# What a nanobody needs to hold RimM: a guided tour

The surface covered here is a mostly nonpolar patch of strands and loops, edged by a few charged and polar residues. It belongs to the ribosome maturation factor RimM from an uncultured Oscillibacter species, possibly a single domain of it. RimM helps bacteria assemble the small ribosomal subunit. The binder is a nanobody, which reaches its target mainly through three loops, CDR1 to CDR3. Residues are numbered sequentially along each chain.

Target sequence: MKLDFVPVGRIAGVHGIRGELRVLPLEGEAEFLTGFKTFYLEGQAVSPVSCRVHKGMALLKLEGVEDRTAAEGLRGKELLVRRANARLPEGEYFDGELIGLDVYDGETGECVGELTRVERYPASKVYTVRGVKEFLVPAVKDAFILGVDLENNRMDIRVWEGLTE

Starting binder sequence: QVQLQESGGGLVQAGGSLRLSCAASGQTFSFGYFGWFRQAPGKEREFVALISAGNSTPYYADSVQGRFTISRDNAETTVYLQMNSLKPEDTAVYYCAALVIDYLDEPVFGLYWGQGTQVTVSS

Modelled complex:
């Protein structure tokens, strides 16, 4: 499913007394967050003044967030960006783009279900596909995931013996 | 929890051979698949080989087809990767992976990774 906006970070806390935010990256590494000129917070465009990486998080200063009290009011909220301004490594997608895709067997061309859930594990994501029964697909390029075509709402997978049982 | 431990990595000259092993320990599950993946510096982790638990049918990445062989022992807890005719391009950290599929009534499953073993192929 094509999305206009995607979440890229969650405000985990406050840094210092000048309103800097500690932001946990929701995709990839914290450095990903340093490349955006505009964030959306609760539907409102906000501009970063500075963004730097610190201990696996981003320290983000936003226009209009000038002290600790204002920054604390933002704890727990998500930062979004326009999808067109976000680039992920080849073969990676935001969860909202994948949920609802029709999943096909890449060898037979048959539909085997709908992708309904993405879960994250230390080394990889796992997709839940609902066909006749629910089954799990590791999000591992070439071994299981053959391709994604968002235009046609389609994912092709390699269906190993026993995968769909 | 399943823990995977790779061994057998090391330094080898081009044209040489290494055999990697991956031992699974911890909670016993019905495994669906075992595999080997590798990651060279600055590159994404890539698929190398996979073997199913049922018919033990192997599948290989094109780059290693004919040179690498994945196998598993009959006790189902150890997986091997025999690497022959090694090339400098095979230099990477090699990771063992297991997909544990237990069941609909049980909560879980997932993809488990080992910590990796370094393979370095000198030219």
């Amino acid at each position: 499913m094509k999305l206009d906006f995607v979440p890229v970070g969650r405000i985990a806390g406050v840094h210092g007394i000048r309103g800097e935010l500690r932001v946990l990256p929701l995709e990839g590494e914290a450095e990903f967050l340093t490349g955006f000129k505009t964030f959306y917070l609760e539907g409102q465009a906000v501009s970063p003044v500075s963004c730097r990486v610190h201990k696996g998080m981003a320290l983000l200063k936003l226009e209009g967030v000038e002290d600790r009290t204002a920054a604390e009011g933002l704890r727990g909220k998500e930062l979004l960006v326009r999808r067109a301004n976000a680039r992920l490594p080849e073969g990676e997608y935001f969860d909202g783009e994948l949920i609802g895709l029709d999943v096909y067997d890449g060898e037979t061309g048959e539909c085997v279900g709908e992708l309904t859930r993405v879960e994250r594990y230390p080394a990889s994501k796992v997709y839940t596909v609902r066909g006749v029964k629910e089954f799990l697909v590791p999000a591992v390029k070439d071994a299981f995931i053959l391709g994604v075509d968002l235009e046609n709402n389609r994912m092709d997978i390699r269906v190993w013996e026993g995968l769909t049982e | 929890q399943v823990q995977l431990q790779e061994s057998g990595g090391g330094l080898v000259q081009a044209g040489g051979s290494l055999r990697l092993s991956c031992a699974a320990s911890g909670q016993t599950f019905s495994f669906g698949y075992f595999g080997w993946f590798r990651q060279a510096p600055g590159k994404e982790r890539e698929f190398v080989a996979l073997i199913s638990a049922g018919n033990s049918t192997p599948y290989y990445a094109d780059s290693v087809q004919g040179r690498f062989t994945i196998s598993r022992d009959n006790a189902e807890t150890t997986v091997y990767l025999q690497m022959n005719s090694l090339k400098p391009e095979d230099t990477a950290v090699y990771y063992c992976a297991a997909l544990v599929i237990d069941y609909l009534d049980e909560p879980v499953f997932g993809l488990y990774w080992g910590q990796g073993t370094q393979v370095t192929v000198s030219s």

On the target, strand residues such as L136 and P138 lie beside loop residues such as F144, W160 and E161. At the start, the binder's Y33 (CDR1) and L50 (CDR2) pack on the target's F144 and W160, while Y59 (CDR2) reaches R158 and W160. In CDR3, L99 meets P138 and F144, and L111 meets S124. Each design below is compared with the baseline, the best design so far.

Structures and outcomes alike come from a prediction model, not from measurement, and may not reflect real binding.

## 1. Y33N, N55S, Y59F, G110T

Are Y33N in CDR1, N55S and Y59F in CDR2, and G110T in CDR3 harmful or helpful to the complex with the target? Harmful, by prediction, so the baseline stays. Y33 packs on the target's F144 and W160 and hydrogen-bonds to the backbone of E161 and L163. N55 bonds to E161, and Y59 to R158; G110 has no steady contact. The variant's own contacts cannot be modelled reliably. Y33N probably costs aromatic surface, but the four substitutions cannot be separated.

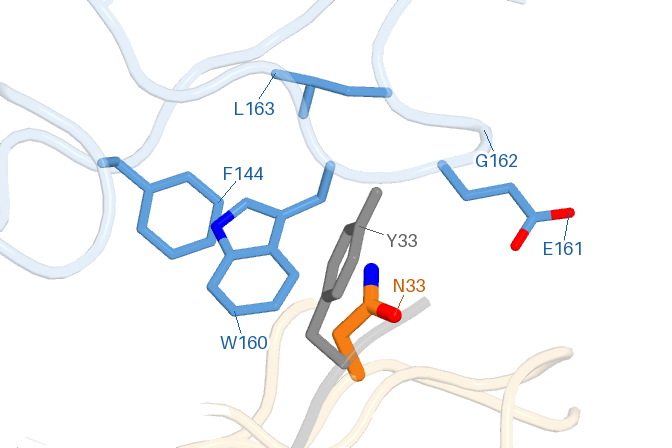
Close-up of Y33N laid onto the earlier design's pose, with the old side chain gray, the new one orange, and the target's F144, W160, E161, G162 and L163 blue. Throughout, dashed lines are the polar contacts of just the one model drawn; some don't hold up in repeat predictions, and the text doesn't count them.

## 2. Y33F, L50H

Is pairing Y33F in CDR1 with L50H in CDR2 expected to increase the affinity of the binder for the target? No; a decrease is expected, and the baseline is kept. Both original residues pack on the target's F144 and W160, and Y33 also bonds to the backbone of E161 and L163. Phenylalanine keeps the ring but loses the hydroxyl, while histidine is more polar than leucine. Either loss could matter; no dependable new arrangement emerges to tell them apart.

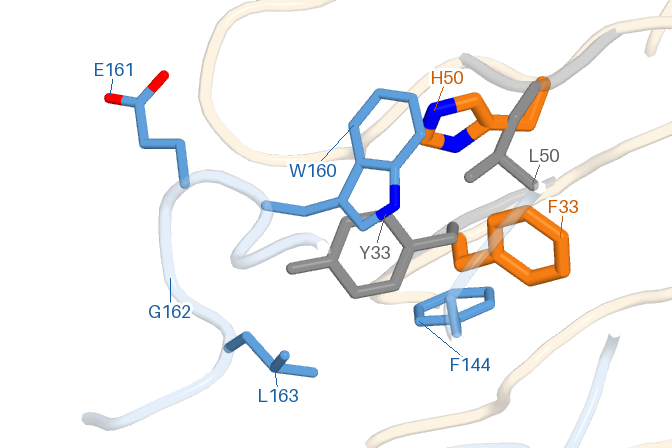
Close-up of Y33F and L50H laid onto the earlier design's pose, with the target's F144, W160, E161, G162 and L163.

## 3. L50W, Y59A

How does a variant with L50W and Y59A, both in CDR2, bind the target compared with the baseline? It is predicted to bind more weakly, and is not carried forward. L50 packs on the target's F144 and W160; Y59 packs on R158 and W160 and hydrogen-bonds to R158. Alanine is too small to replace the tyrosine's ring, a likely cost that the larger tryptophan does not evidently repay. The variant's placement is too uncertain to say more.

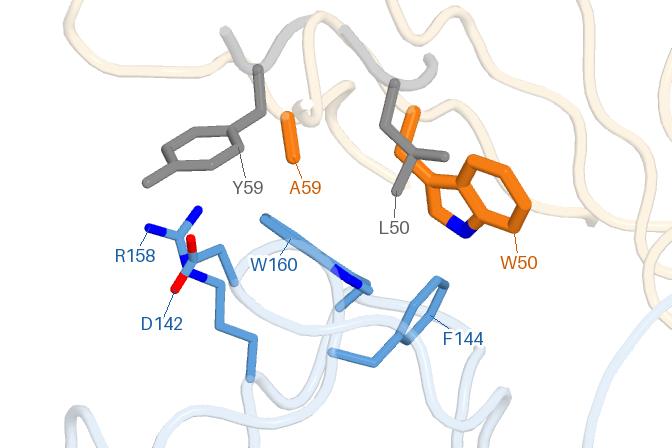
Close-up of L50W and Y59A, with the target's D142, F144, R158 and W160.

## 4. Y33F, L111H

If the binder carried Y33F in CDR1 and L111H in CDR3, would its binding to the target get stronger? No, the model expects it to weaken instead, so the baseline stands. Y33 offers both a ring against F144 and W160 and a hydrogen bond to the target's backbone at E161 and L163. L111 packs on the target's S124. Histidine brings polarity where leucine was greasy, which may hurt, but Y33F changes alongside it and the variant's contacts remain unclear.

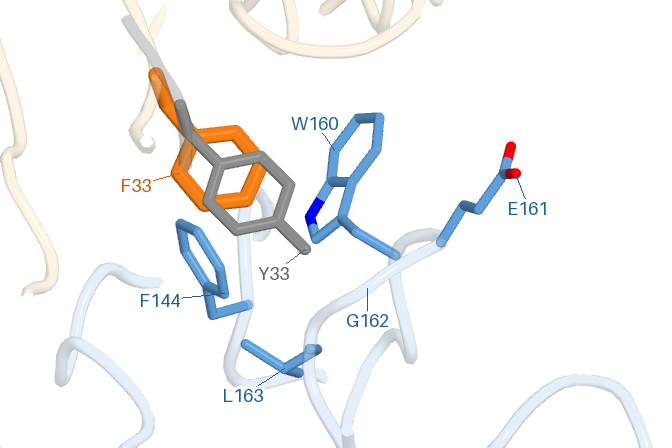
Close-up of Y33F, with the target's F144, W160, E161, G162 and L163.

## 5. F109D

Does F109D, a single substitution in CDR3, leave predicted binding unchanged? No, it goes down, and the baseline remains. F109 makes only light contact with the target's Y121 and L136. Aspartate is smaller and charged, so in this setting it probably gives up nonpolar contact without a clear return. The model offers no reliable picture of where it would go.

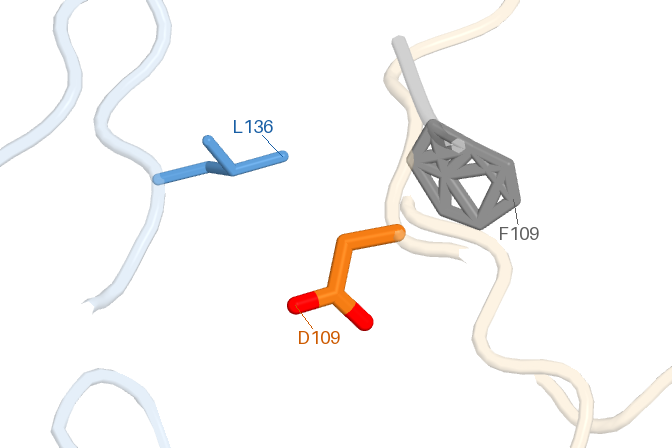
Close-up of F109D, with the target's L136.

## 6. Y33V, L99W

Are Y33V in CDR1 and L99W in CDR3 harmful or helpful to the complex? Harmful, according to the prediction; neither is carried forward. Y33 packs on F144 and W160 and bonds to the target's backbone at E161 and L163, while L99 packs on P138 and F144. Valine cannot make the tyrosine's side-chain hydrogen bond, and tryptophan is much bulkier than leucine. Either might be responsible, and the unsettled pose does not decide between them.

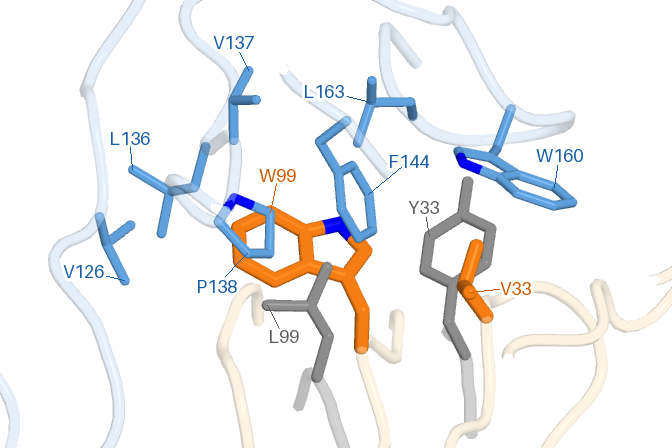
Close-up of Y33V and L99W, with the target's V126, L136, V137, P138, F144, W160 and L163.

## 7. F34M

Is F34M, alone in CDR1, expected to increase the affinity of the binder for the target? Yes, an increase is expected, and M34 joins the baseline. Position 34 has no steady target contact before or after, so any benefit must be indirect. Elsewhere, S52 now packs on the target's W160 and Y103 on L136, while Y33 loses its hydrogen bond to the backbone of E161. These shifts accompany the gain but do not prove its cause.

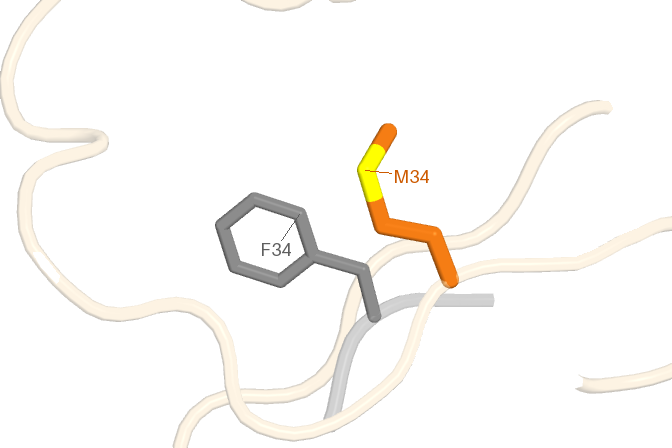
Close-up of F34M, with no target residue close enough to be drawn.

## 8. T57K, Y59F, I101E, L111F

How does a variant with T57K and Y59F in CDR2, plus I101E and L111F in CDR3, bind compared with the baseline? Far more weakly, by prediction, so all four are dropped. I101 packs on the target's L136 and P138, L111 on A123, and Y59 on R158 and W160; T57 only grazes W160. Putting glutamate's charge against the nonpolar L136 and P138 is a plausible problem. Still, four changes came together, and their new contacts are not resolved.

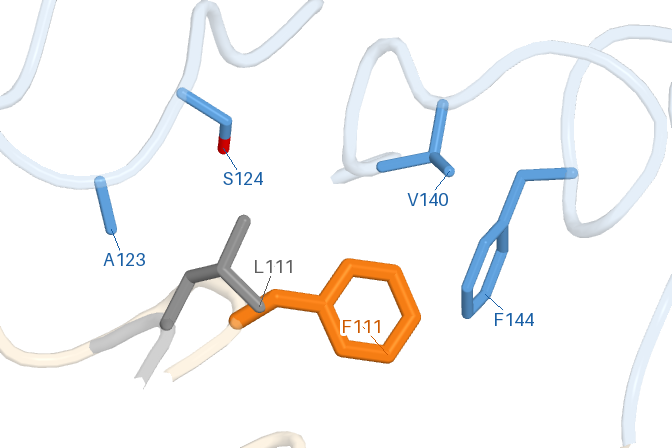
Close-up of L111F, with the target's A123, S124, V140 and F144.

## 9. Y103A

If the binder carried Y103A in CDR3, would its binding to the target get stronger? No, it is expected to weaken greatly, and Y103 stays. This tyrosine packs on the target's F135 and L136 and hydrogen-bonds to the backbone of L136. Alanine has neither the ring nor the hydroxyl. Because this is the only substitution, the predicted loss can be assigned to it, probably through those missing contacts.

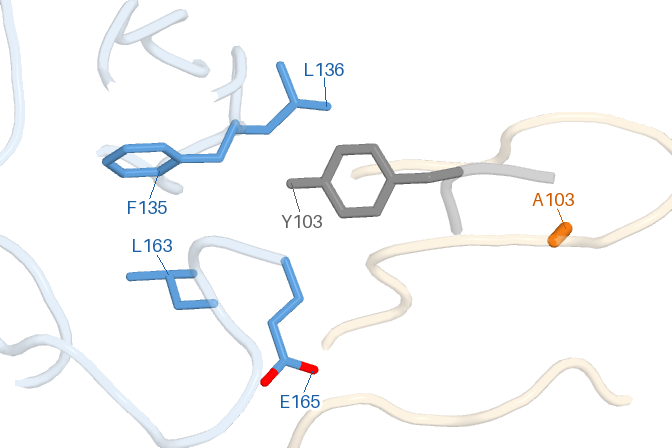
Close-up of Y103A laid onto the earlier design's pose, with the target's F135, L136, L163 and E165.

## 10. L99F, D102F, F109D, G110Y

Does combining L99F, D102F, F109D and G110Y, all in CDR3, leave predicted binding unchanged? No, it goes up, and all four enter the baseline. F99 keeps P138 and F144 and adds the target's V140. F109 had packed on Y121, S124, V126 and P138; D109 instead meets A123 and bonds to its backbone. Y110 packs on Y121, V126 and L136, where G110 touched nothing steadily. The new aromatic surface may compensate for losing F109, though the credit is shared. F102 has no steady contact.

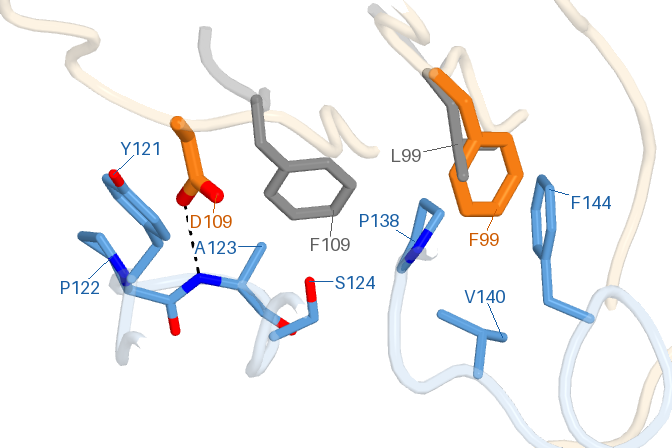
Close-up of F109D and L99F, the old binder laid onto the new pose, with the target's Y121, P122, A123, S124, P138, V140 and F144.

## 11. Y59Q, F99Y, Y103P, P107L

Are Y59Q in CDR2 and F99Y, Y103P and P107L in CDR3 harmful or helpful to the complex? Very harmful, by prediction; the baseline is unchanged. Q59 bonds to the target's R158 and still packs on W160, but no longer packs on R158. Y99 keeps P138, V140 and F144, P103 packs on L136, and L107 loses P107's contact with Y121. So many contacts survive that they do not explain the size of the drop.

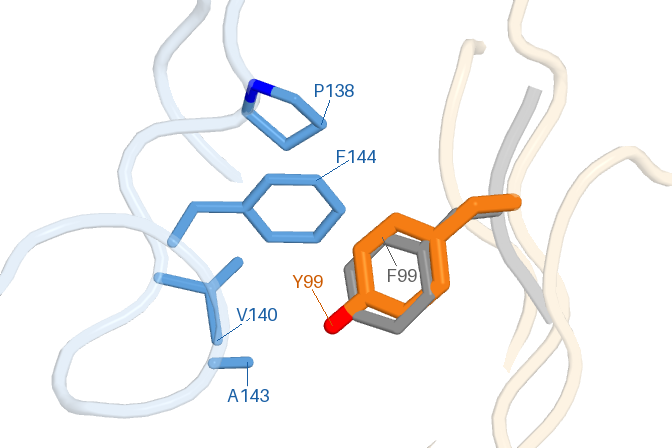
Close-up of F99Y, with the target's P138, V140, A143 and F144.

## 12. Y59F, Y110F

Is removing two hydroxyls, through Y59F in CDR2 and Y110F in CDR3, expected to increase affinity? No; no real change is expected, and the baseline keeps both tyrosines. F59 still packs on the target's R158 and W160, and F110 still packs on Y121, V126 and L136. The rings appear to do most of the work here, although small opposing effects could cancel.

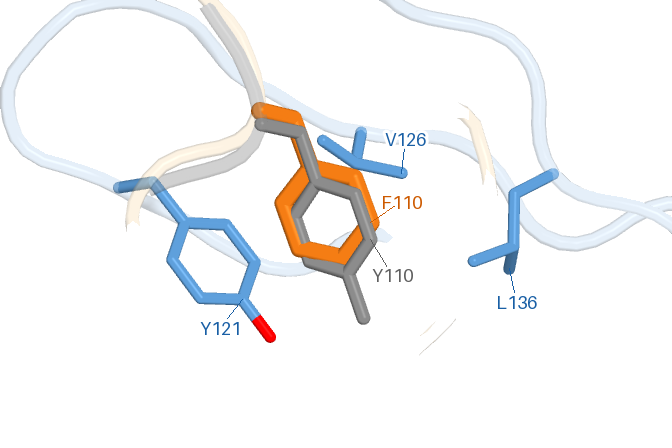
Close-up of Y110F, with the target's Y121, V126 and L136.

## 13. Y33V, S56G

How does a variant with Y33V in CDR1 and S56G in CDR2 bind compared with the baseline? More tightly, by prediction, so both are carried forward. V33 still packs on the target's W160 but gives up F144 and the hydrogen bond to the backbone of E161. Nearby, L50 gains A143, S52 gains W160, and N55's backbone bonds to E161; F47 loses A143. The smaller valine may allow this rearrangement, but S56G, which has no steady contact itself, could contribute.

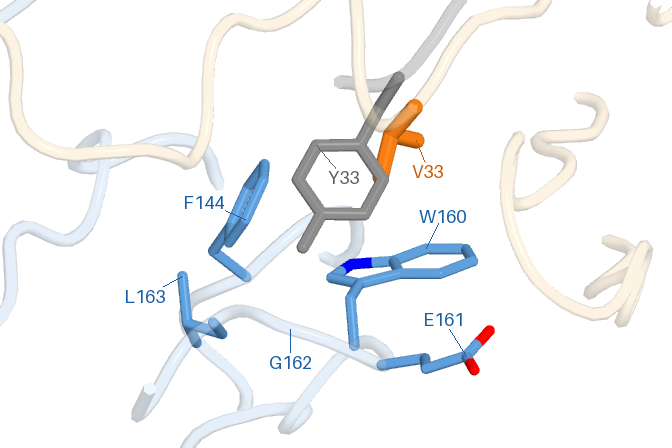
Close-up of Y33V, with the target's F144, W160, E161, G162 and L163.

## 14. V33M, L50W, D109M, Y110S

If the binder carried V33M in CDR1, L50W in CDR2, and D109M and Y110S in CDR3, would its binding get stronger? No, a large weakening is predicted, and none is kept. V33 packs on the target's W160, L50 on A143 and W160, and Y110 on Y121, V126 and L136. D109 packs on P122 and bonds to the backbone of A123. Serine lacks Y110's ring, a likely loss, but the variant's uncertain pose leaves the four effects entangled.

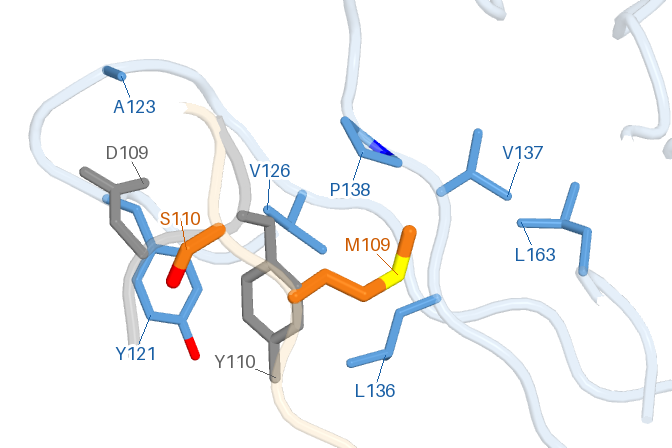
Close-up of D109M and Y110S laid onto the earlier design's pose, with the target's Y121, A123, V126, L136, V137, P138 and L163.

## 15. L50K, L111M

Does joining L50K in CDR2 with L111M in CDR3 leave predicted binding unchanged? No, it goes down sharply, and the baseline holds. L50 packs on the target's A143 and W160, and L111 on A123. Lysine's charge probably suits that nonpolar contact poorly. Methionine is a milder change, yet its share cannot be isolated, and the model gives no trustworthy replacement contacts.

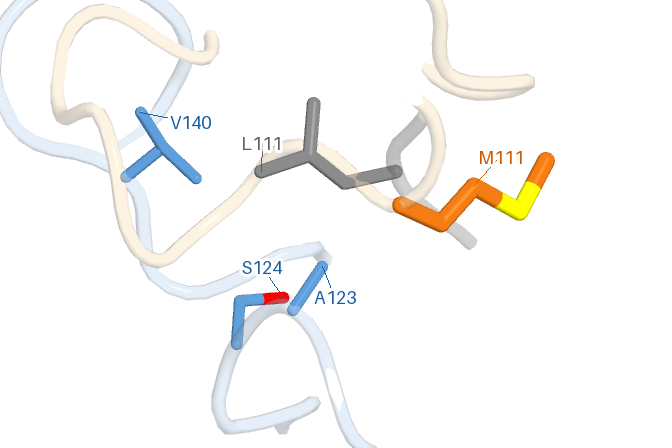
Close-up of L111M laid onto the earlier design's pose, with the target's A123, S124 and V140.

## 16. S52E

Is S52E, alone in CDR2, harmful or helpful to the complex? Harmful, by prediction, so S52 remains. E52 still packs on the target's W160 and even gains a hydrogen bond to the backbone of E161. But its negative charge also sits near E161's own, a likely penalty. Around it, N55's backbone loses its bond to E161, L50 trades W160 for F144, and F99 loses V140.

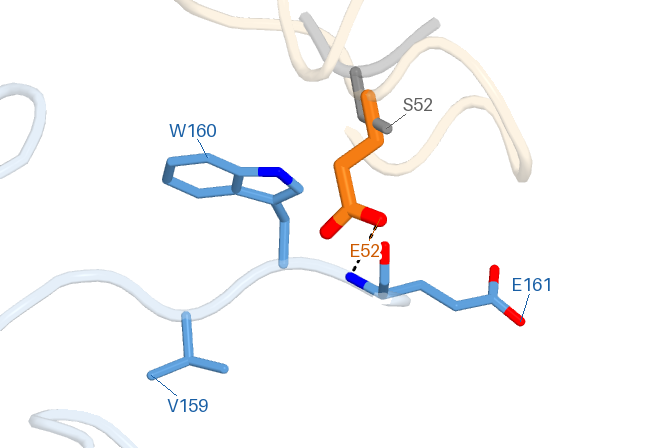
Close-up of S52E, with the target's V159, W160 and E161.

## What this target wants from a binder

The best design overall is the baseline that entered the S52E comparison. It carries Y33V, F34M, S56G, L99F, D102F, F109D and G110Y, and is predicted to bind far better than the start, with moderate confidence in its interface.

Final binder sequence: QVQLQESGGGLVQAGGSLRLSCAASGQTFSFGVMGWFRQAPGKEREFVALISAGNGTPYYADSVQGRFTISRDNAETTVYLQMNSLKPEDTAVYYCAAFVIFYLDEPVDYLYWGQGTQVTVSS

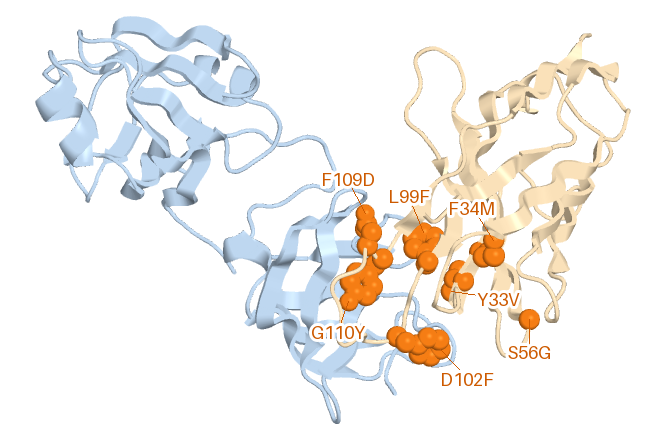
The whole final complex, with the target pale blue, the binder pale orange, and the side chains that differ from the start shown as orange spheres.

The predictions favor nonpolar and aromatic side chains across most of this surface. Y103, against the target's L136, has the clearest support: alanine alone is very costly. At 110, an aromatic ring suits Y121, V126 and L136, and tyrosine and phenylalanine look interchangeable. At 59, a ring against R158 and W160 also seems sufficient. F99 fits the patch around P138, V140 and F144, though its benefit was never isolated.

Keeping leucine at 50 and 111 is the safer choice, since every replacement tried there lost, always in company. Position 33 depends on context: valine failed beside L99W but succeeded later beside S56G. So does 109, where aspartate alone hurt the start but belonged to a successful CDR3 combination. M34 is a reminder that a residue without target contact can still matter.

What to avoid is added negative charge near E161, as S52E shows. Charge against the nonpolar patch also looks risky, as does trimming away the rings that cover it, though much of that evidence comes from combined substitutions.